The surface this antibody Fv covers is formed by two cysteine-bearing loops and the strands beside them, on a YgiT-type zinc finger domain-containing protein from Acidiferrobacter. All structures and binding effects described here are model predictions, and experiments could show otherwise.

Target sequence: MRNWFTRLKRHDPHAAPRLCERCASPSLKRQIATYPVDLTGRLAGRRVDVYRVELDRCRQCGHLMPTPEGQAKVKRCVKVGRKLFLKSLD

Starting heavy and light chains: VH: EVQLQQSGAELVKPGASVKLSCTASGFTFTNFEMHWVKQRPEQGLEWIGRIDPEDGSTKYDPKFQGKATITADTSSNTAYLQLSSLTSEDTAVYYCARLMGNAYWGQGTTLTVSS VL: DIVLTQSQKFMSTSVGDRVSVTCKASQNVGRALAWYQQKPGQSPKALIYSASRRASGVPDRFTGSGSGTDFTLTISNVQSEDLAEYFCQQALIEPLTFGGGTKLEIK

Structure prediction before any mutation:
Amino acid sequence: MRNWFTRLKRHDPHAAPRLCERCASPSLKRQIATYPVDLTGRLAGRRVDVYRVELDRCRQCGHLMPTPEGQAKVKRCVKVGRKLFLKSLD
Amino acid sequence: EVQLQQSGAELVKPGASVKLSCTASGFTFTNFEMHWVKQRPEQGLEWIGRIDPEDGSTKYDPKFQGKATITADTSSNTAYLQLSSLTSEDTAVYYCARLMGNAYWGQGTTLTVSS
Amino acid sequence: DIVLTQSQKFMSTSVGDRVSVTCKASQNVGRALAWYQQKPGQSPKALIYSASRRASGVPDRFTGSGSGTDFTLTISNVQSEDLAEYFCQQALIEPLTFGGGTKLEIK
Repeated sequence: MRNWFTRLKRHDPHAAPRLCERCASPSLKRQIATYPVDLTGRLAGRRVDVYRVELDRCRQCGHLMPTPEGQAKVKRCVKVGRKLFLKSLD
Repeated sequence: EVQLQQSGAELVKPGASVKLSCTASGFTFTNFEMHWVKQRPEQGLEWIGRIDPEDGSTKYDPKFQGKATITADTSSNTAYLQLSSLTSEDTAVYYCARLMGNAYWGQGTTLTVSS
Repeated sequence: DIVLTQSQKFMSTSVGDRVSVTCKASQNVGRALAWYQQKPGQSPKALIYSASRRASGVPDRFTGSGSGTDFTLTISNVQSEDLAEYFCQQALIEPLTFGGGTKLEIK
């Protein structure tokens, strides 16, 4: 019973606006853009460019911040890209 | 390399208007706000306002409302600051800048208002 | 408007010293605070953004700290080329505002 009340309260109209994760500026613009991901580990130096990602761009420092939906796409596309790169090492 | 190249020094009479320019290179002009800042020796740095070149929207410090007009030309990657009804209080160095992060400042334009 | 106060307008120090420049905001600016260096006859140059992150090419002897209303720029092992004026700037609320500046003199 407690938990379904918590779900109903997630719509907080007073939630603070999103800030840039890098420079803390509130000056963000929503857009659809290519999001580059640099790989690590065995794949260091390789990059996956994820096209058409919903993200916020900081108009002060240029930092790109995917939305929750954009991040979900990024995660899926990077998983596929890593698999293809690892296959090419064999 | 990011560069902001400003127009040259201006010597003007009281009551005139002037239009200063700031040409950007080395980055996507429409992705960043362009800010204008006034500097006088004893008053320090004063934010005039900014423009978003993507949509032309502006914001001004209230003390520059009616004095300053900021515009941008995306075809030439150039932002402009127009100052009207000039007085001796407008004598200053004017900078264009991208603020925060690695921040980039133009070299400054000296404006002298003198009879 | 958010007022940024740098209570020391002038500071004098020697090469090798450690000096701290303070900035106090009239209201909470979170971490949306930058520090700029302006050497005589030059444009301002970025030192610190987001309260504590160094801009590219800035030496490790420059460190920023604080959040909310109280911020500090610390210069360790001061060098002769650090002769400059130092400004804080907030970017949380327009109009953006600058501190009054702190002039650092090197003996």

Numbering runs sequentially along each chain, not by an antibody scheme. On the target, one stretch spans L19 to K29 and the other R57 to G62. The light chain meets target R22, C23 and A24. The heavy chain lies against target Q60, C61 and G62, and its acidic residues form salt bridges with target K29, R57 and R59. Each trial is compared with the parent sequence, the best design up to that point.

The first trial is heavy M100W, in CDR-H3, where methionine packs against target C23 and Q60. With this substitution, the modelled complex seems far more loosely bound. The variant has no reliable placement on the target. A flexible methionine can adapt to the space between the loops, whereas a broad, rigid indole probably cannot.

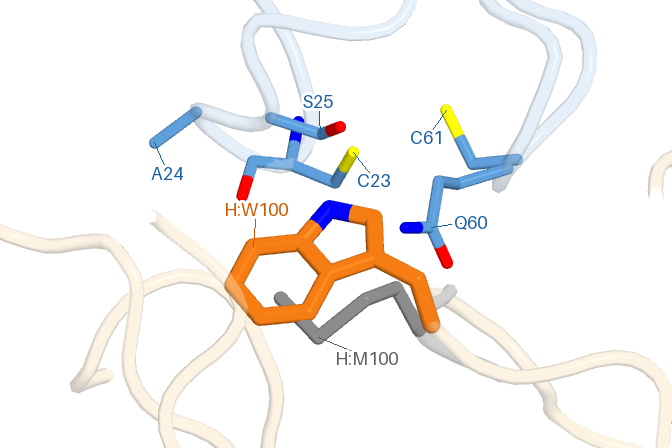
Heavy M100W overlaid on the parent's pose near target C23, Q60 and C61, with the old side chain gray, the new one orange and target residues blue. Here and below, any dashes link polar atoms that lie close in one sampled model; the text counts only contacts that most of the models share.

Light L92N changes a CDR-L3 leucine that only grazes target L19, A24 and P26. The prediction is a large regression from the parent sequence. No dependable pose emerges. Those neighbors are nonpolar, so an amide may give up contact with water without finding a hydrogen-bond partner.

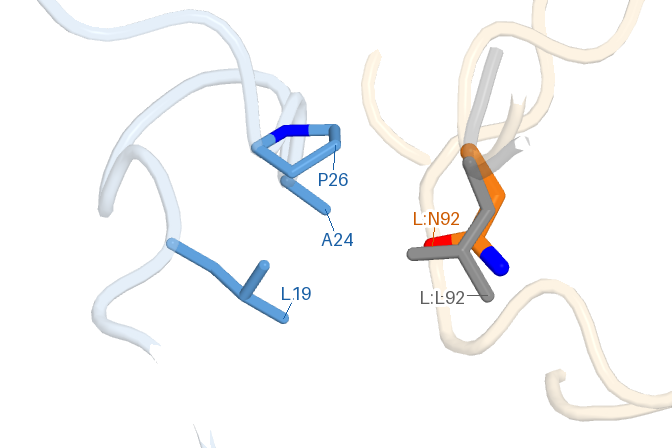
Light L92N with target L19, A24 and P26.

Light L92M replaces the same lightly contacting leucine. For this variant, we'd expect binding to be weaker than the parent's. Methionine does pack against target L19 and P26, but the salt bridges from heavy E33 to target R59 and heavy D52 to target K29 disappear. The longer side chain may shift the target, gaining local contact at a cost across the interface.

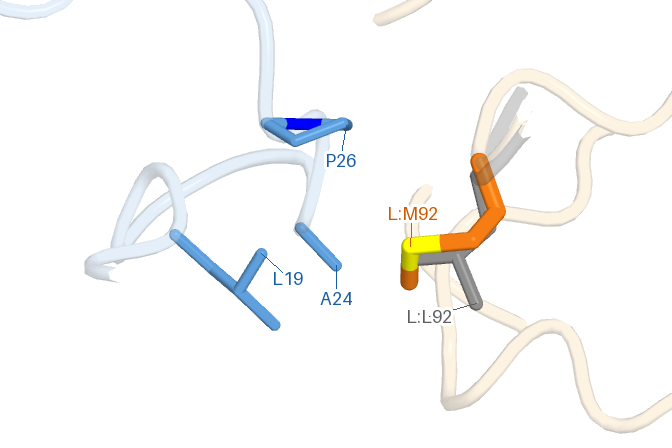
Light L92M beside target L19, A24 and P26.

Light L96Y alters another CDR-L3 leucine, this one just brushing target Q60. Relative to the parent sequence, it makes the predicted interaction stronger. The tyrosine hydrogen-bonds to target S27 and Q60, and heavy E33 and H35 also gain hydrogen bonds to Q60. Its length and hydroxyl probably help organize a polar network around that glutamine. Light L96Y is carried forward.

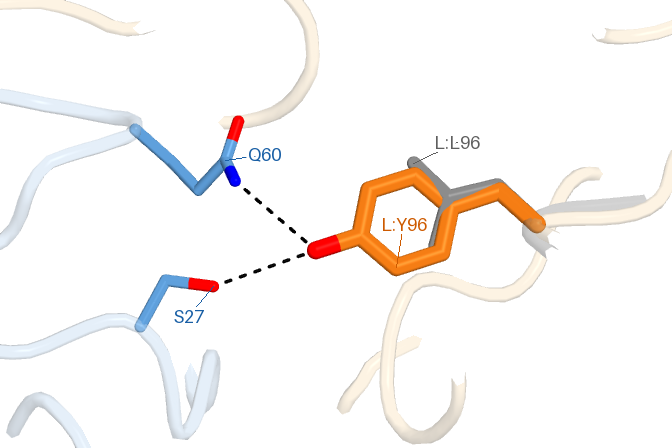
Light L96Y with target S27 and Q60.

Heavy F32T is in CDR-H1, where phenylalanine lies against target Q60, C61 and G62. The substitution is predicted to destabilize the complex greatly. The antibody's position becomes uncertain. Glycine leaves the target backbone exposed to a flat ring, and a short, branched threonine is unlikely to cover that surface.

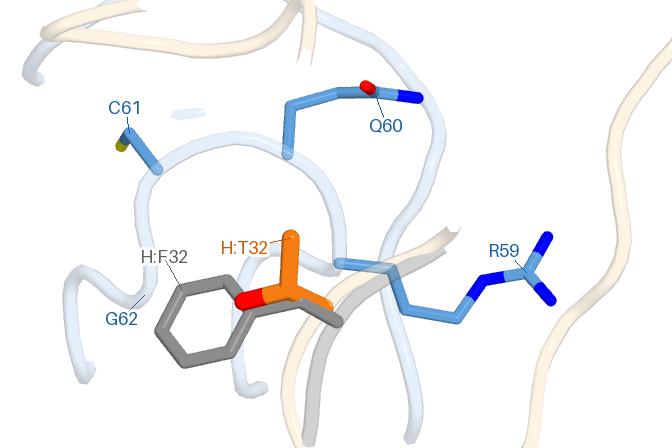
Heavy F32T overlaid on the parent's pose, with target Q60, C61 and G62.

Heavy F32L puts leucine in place of that ring on target Q60, C61 and G62. The modelled interaction loses strength against the parent sequence. Leucine retains packing only with C61. Together with threonine, this suggests that hydrophobicity preserves part of the contact, while covering the whole turn takes the ring's breadth.

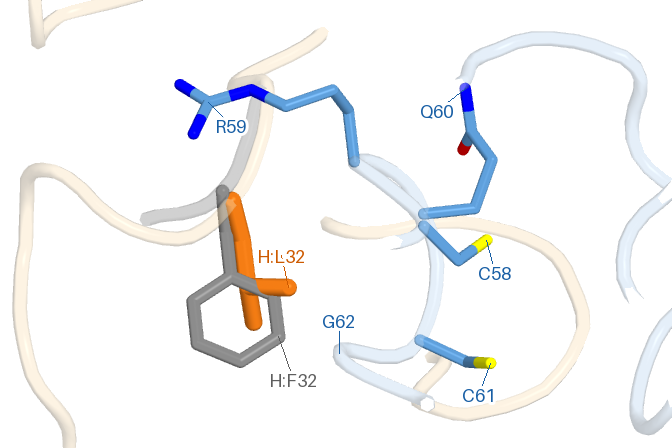
Heavy F32L beside target Q60, C61 and G62.

Heavy F32Y/light Y96R changes both the ring on the target's Q60 to G62 turn and the tyrosine bonded to target S27 and Q60. With this pair, the computed complex seems much more loosely bound. There is no trustworthy pose to inspect. The added hydroxyl could crowd the turn, or arginine could disrupt the Q60 network and bring positive charge near a basic surface; the trial cannot separate them.

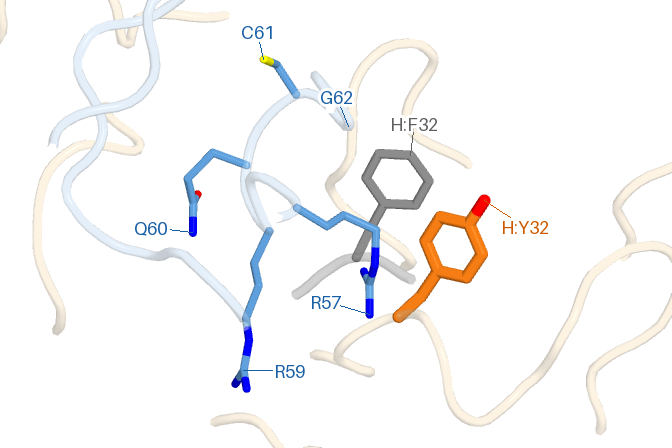
Heavy F32Y with target R59, Q60, C61 and G62.

Heavy L99F enlarges a CDR-H3 residue that has marginal contact with target Q60. The prediction is essentially no change from the parent sequence. Phenylalanine merely skims target Q60 and C61, so the extra bulk seems to be accommodated without adding useful packing. Leucine stays.

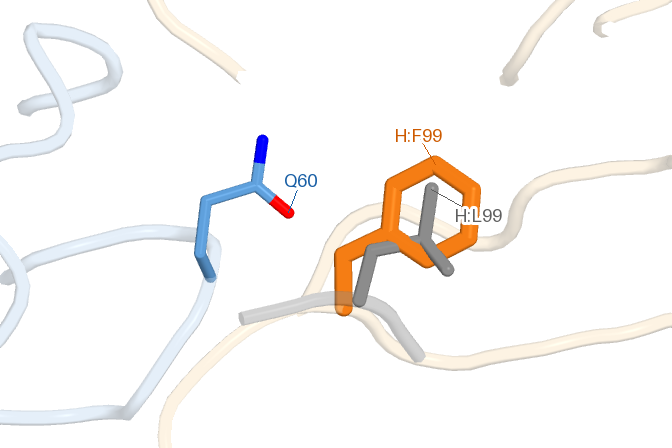
Heavy L99F near target Q60, with the parent overlaid on the variant's pose.

Heavy N102E/light A91G pairs a CDR-H3 asparagine that has no steady target contact with a CDR-L3 alanine that grazes target S25 and P26. We'd expect this variant to bind more strongly than the parent sequence. Glutamate makes no steady contact either, glycine remains at the fringe of S25 and P26, and light Y96 loses its hydrogen bond to target S27. These contacts do not explain the gain. Added negative charge may suit the basic target, or glycine may ease the loop's fit, but neither can be credited alone. Both substitutions join light L96Y in the parent sequence.

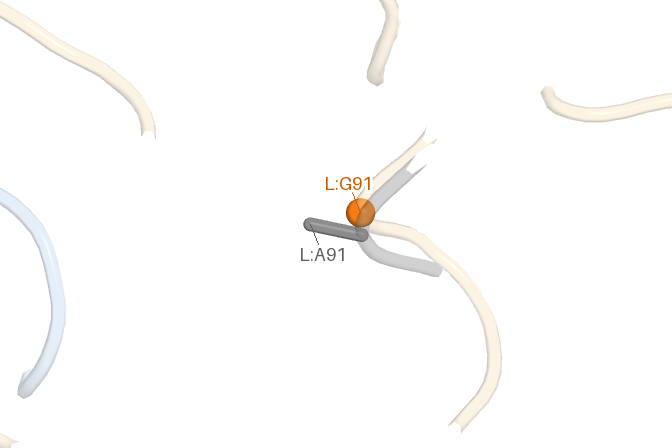
Light A91G, with no target residue close enough to be drawn.

Heavy G101P/light R53E changes a CDR-H3 glycine lightly touching target C23 and C61, and a CDR-L2 arginine that packs against target R22 and hydrogen-bonds to its backbone. Relative to the parent sequence, the pair makes the predicted interaction far weaker. The variant finds no convincing placement. Proline could distort the heavy loop, while glutamate, though opposite in charge to R22, cannot donate a hydrogen bond to a backbone carbonyl. Either or both may be responsible.

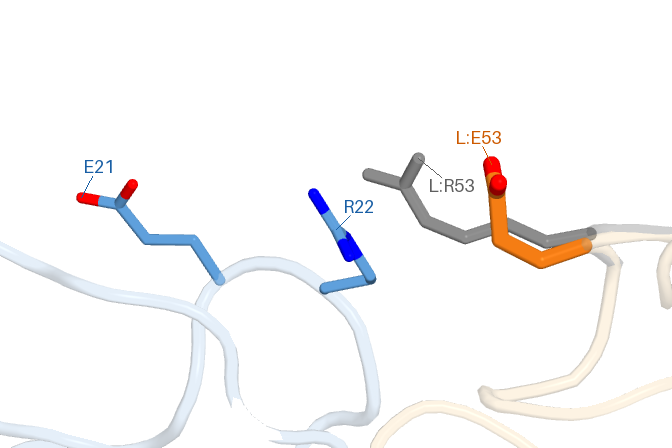
Light R53E overlaid on the parent's pose, with target E21 and R22.

Heavy N31K is in CDR-H1, where asparagine packs against target R57 and makes backbone hydrogen bonds with R57 and R59. The substitution leaves the modelled complex about as stable as before. Lysine keeps the packing and backbone bond with R57, loses the bond with R59, and brings like charges together. The position may be tolerant because its hydrogen bonding runs through the backbone. The parent keeps asparagine.

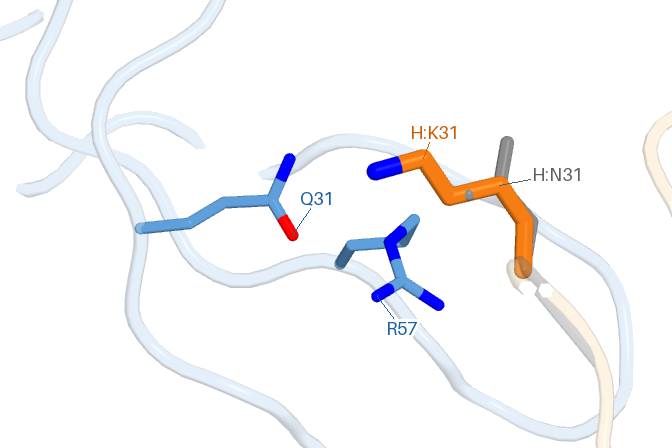
Heavy N31K with target Q31 and R57, the parent overlaid on the variant's pose.

Light Y49D replaces a framework tyrosine that rests on target R22 and C23. The predicted interaction loses strength against the parent sequence. Aspartate hardly reaches either residue, heavy M100 stops packing on C23, and light R53 loses its bond to the R22 backbone. Light R31 gains packing on target A24 and light Y96 regains its bond to target S27, evidently without compensating. The ring probably provides a platform for this loop that a small acid cannot.

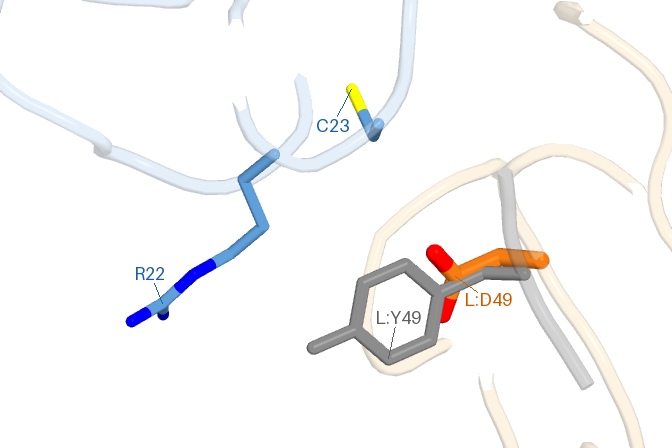
Light Y49D beside target R22 and C23.

Light R53K exchanges the arginine that packs on target R22 and bonds to its backbone. With this substitution, the modelled complex seems about as tightly bound. Lysine hydrogen-bonds to the backbone of target E21 and R22, and light Y96 again reaches target S27, but the packing on R22 and the bond from light S50 to its backbone are lost. Either long hydrogen-bond donor appears to serve, and arginine is retained.

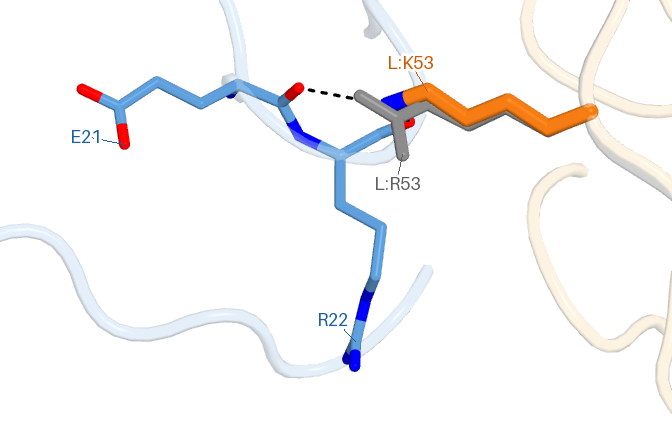
Light R53K with target E21 and R22, the parent overlaid on the variant's pose.

Heavy N31K/light R53K combines substitutions at the asparagine beside target R57 and R59 and the arginine against target R22. The prediction is no appreciable change from the parent sequence. Heavy K31 still packs and bonds with R57, and light K53 bonds to the backbone of target E21 and R22. Each behaves much as it does alone, suggesting that the sites act independently. The pair is not adopted.

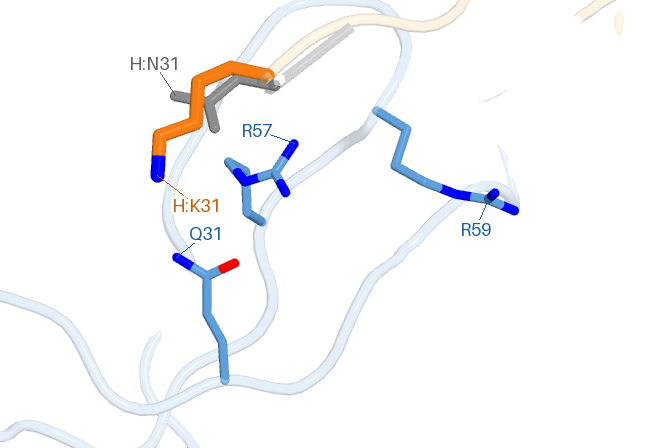
Heavy N31K with target Q31, R57 and R59.

Heavy R98A shortens an arginine at the base of CDR-H3 that only brushes target Q60 and C61. For this variant, we'd expect binding to be far weaker than the parent's. No reliable pose remains, a larger effect than such faint contacts explain. Arginine here often supports the shape of CDR-H3 in antibodies, so its removal may unsettle the loop that presents heavy M100.

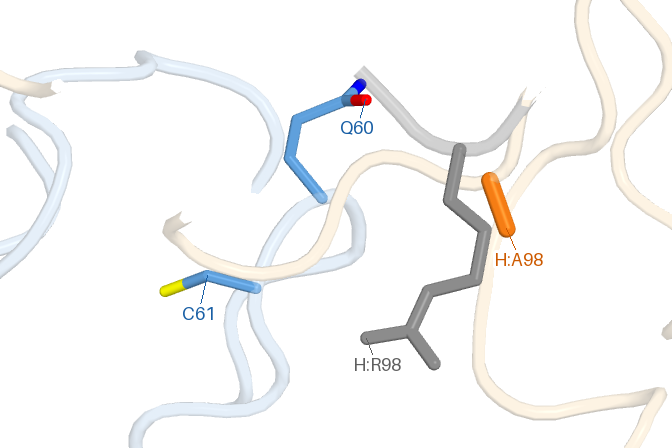
Heavy R98A overlaid on the parent's pose, with target Q60 and C61.

Heavy F32L/G101A changes the ring covering target Q60, C61 and G62 and the glycine grazing target C23 and C61. Relative to the parent sequence, the pair makes the predicted interaction much weaker. Leucine again packs only on C61. Alanine packs on target R22 and C61, heavy E102 meets R22, and heavy D52 and D55 gain salt bridges to target R57 and R59, respectively. However, heavy E33 and H35 lose their bonds to Q60, and heavy N31 stops packing on R57. The new contacts apparently cannot replace those around the turn. Alanine may add to the cost of F32L, though F32L alone was tried on an earlier parent.

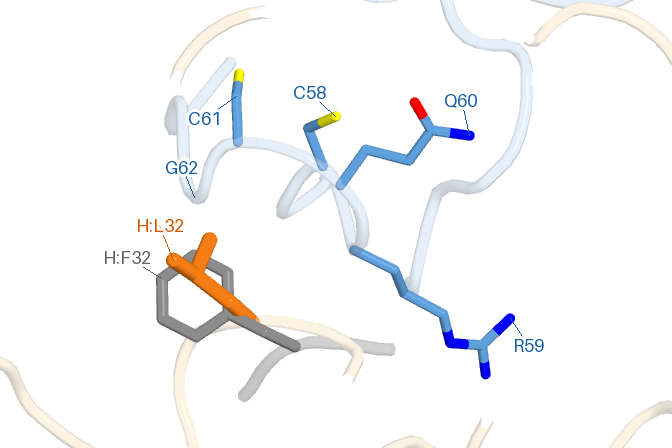
Heavy F32L with the target's C58 to G62 stretch.

Heavy D52N removes the charge from a CDR-H2 aspartate that forms a salt bridge with target R59. The substitution leaves the computed stability of the complex roughly unchanged. Asparagine makes only faint contact with R59, while heavy E33 gains a hydrogen bond to target S27. Nearby heavy E54, which also pairs with R59, may make this bridge dispensable. The parent keeps aspartate.

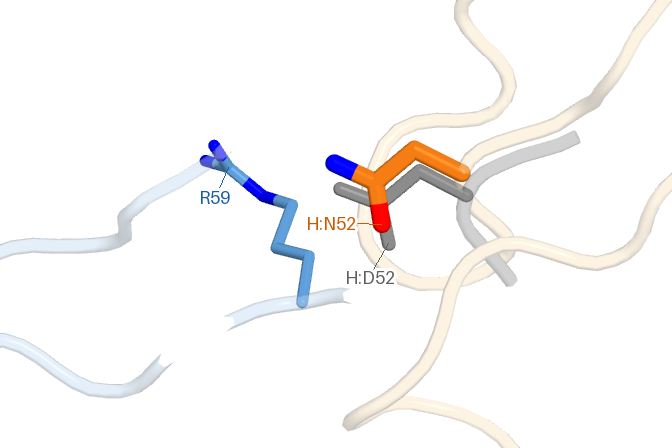
Heavy D52N beside target R59.

The best design overall carries heavy N102E and light A91G/L96Y. Its predicted binding is far better than the starting design's, although confidence in the modelled interface is only moderate.

Final heavy and light chains: VH: EVQLQQSGAELVKPGASVKLSCTASGFTFTNFEMHWVKQRPEQGLEWIGRIDPEDGSTKYDPKFQGKATITADTSSNTAYLQLSSLTSEDTAVYYCARLMGEAYWGQGTTLTVSS VL: DIVLTQSQKFMSTSVGDRVSVTCKASQNVGRALAWYQQKPGQSPKALIYSASRRASGVPDRFTGSGSGTDFTLTISNVQSEDLAEYFCQQGLIEPYTFGGGTKLEIK

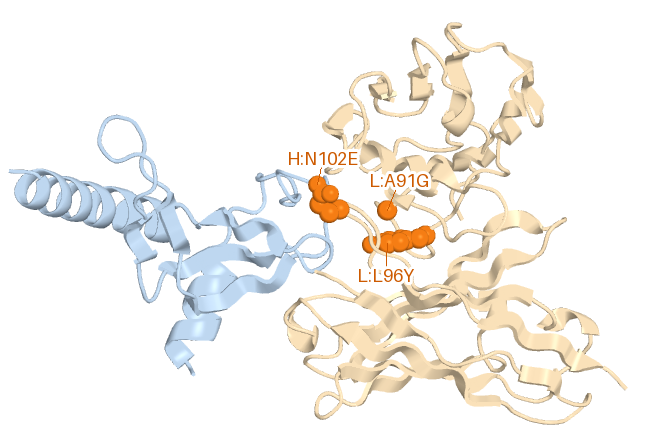
The whole final complex, with the target pale blue, the antibody pale orange and side chains that differ from the start as orange spheres.

The predictions favor a binder that surrounds target Q60 with hydrogen-bond partners, here light Y96 and heavy E33 and H35, and covers the Q60 to G62 turn with phenylalanine at heavy 32. They favor flexible methionine at heavy 100 between the loops, with arginine kept at heavy 98. Along the other loop, they prefer tyrosine at light 49 against target R22 and C23, arginine or lysine at light 53 for the backbone, and leucine at light 92 beside target P26. Acidic CDR-H2 residues complement target K29, R57 and R59, although heavy D52 can give up its charge. Heavy E102 and light G91 are favored as a pair, for uncertain reasons.

The predictions argue against shrinking heavy F32, heavy R98 or light Y49, putting a bulky ring at heavy 100, and making light 92 polar or longer. Glycine is the cautious choice at heavy 101, since both variants that replace it fare poorly, though each carries another substitution. Extra contacts elsewhere are a poor trade when they cost the network around target Q60.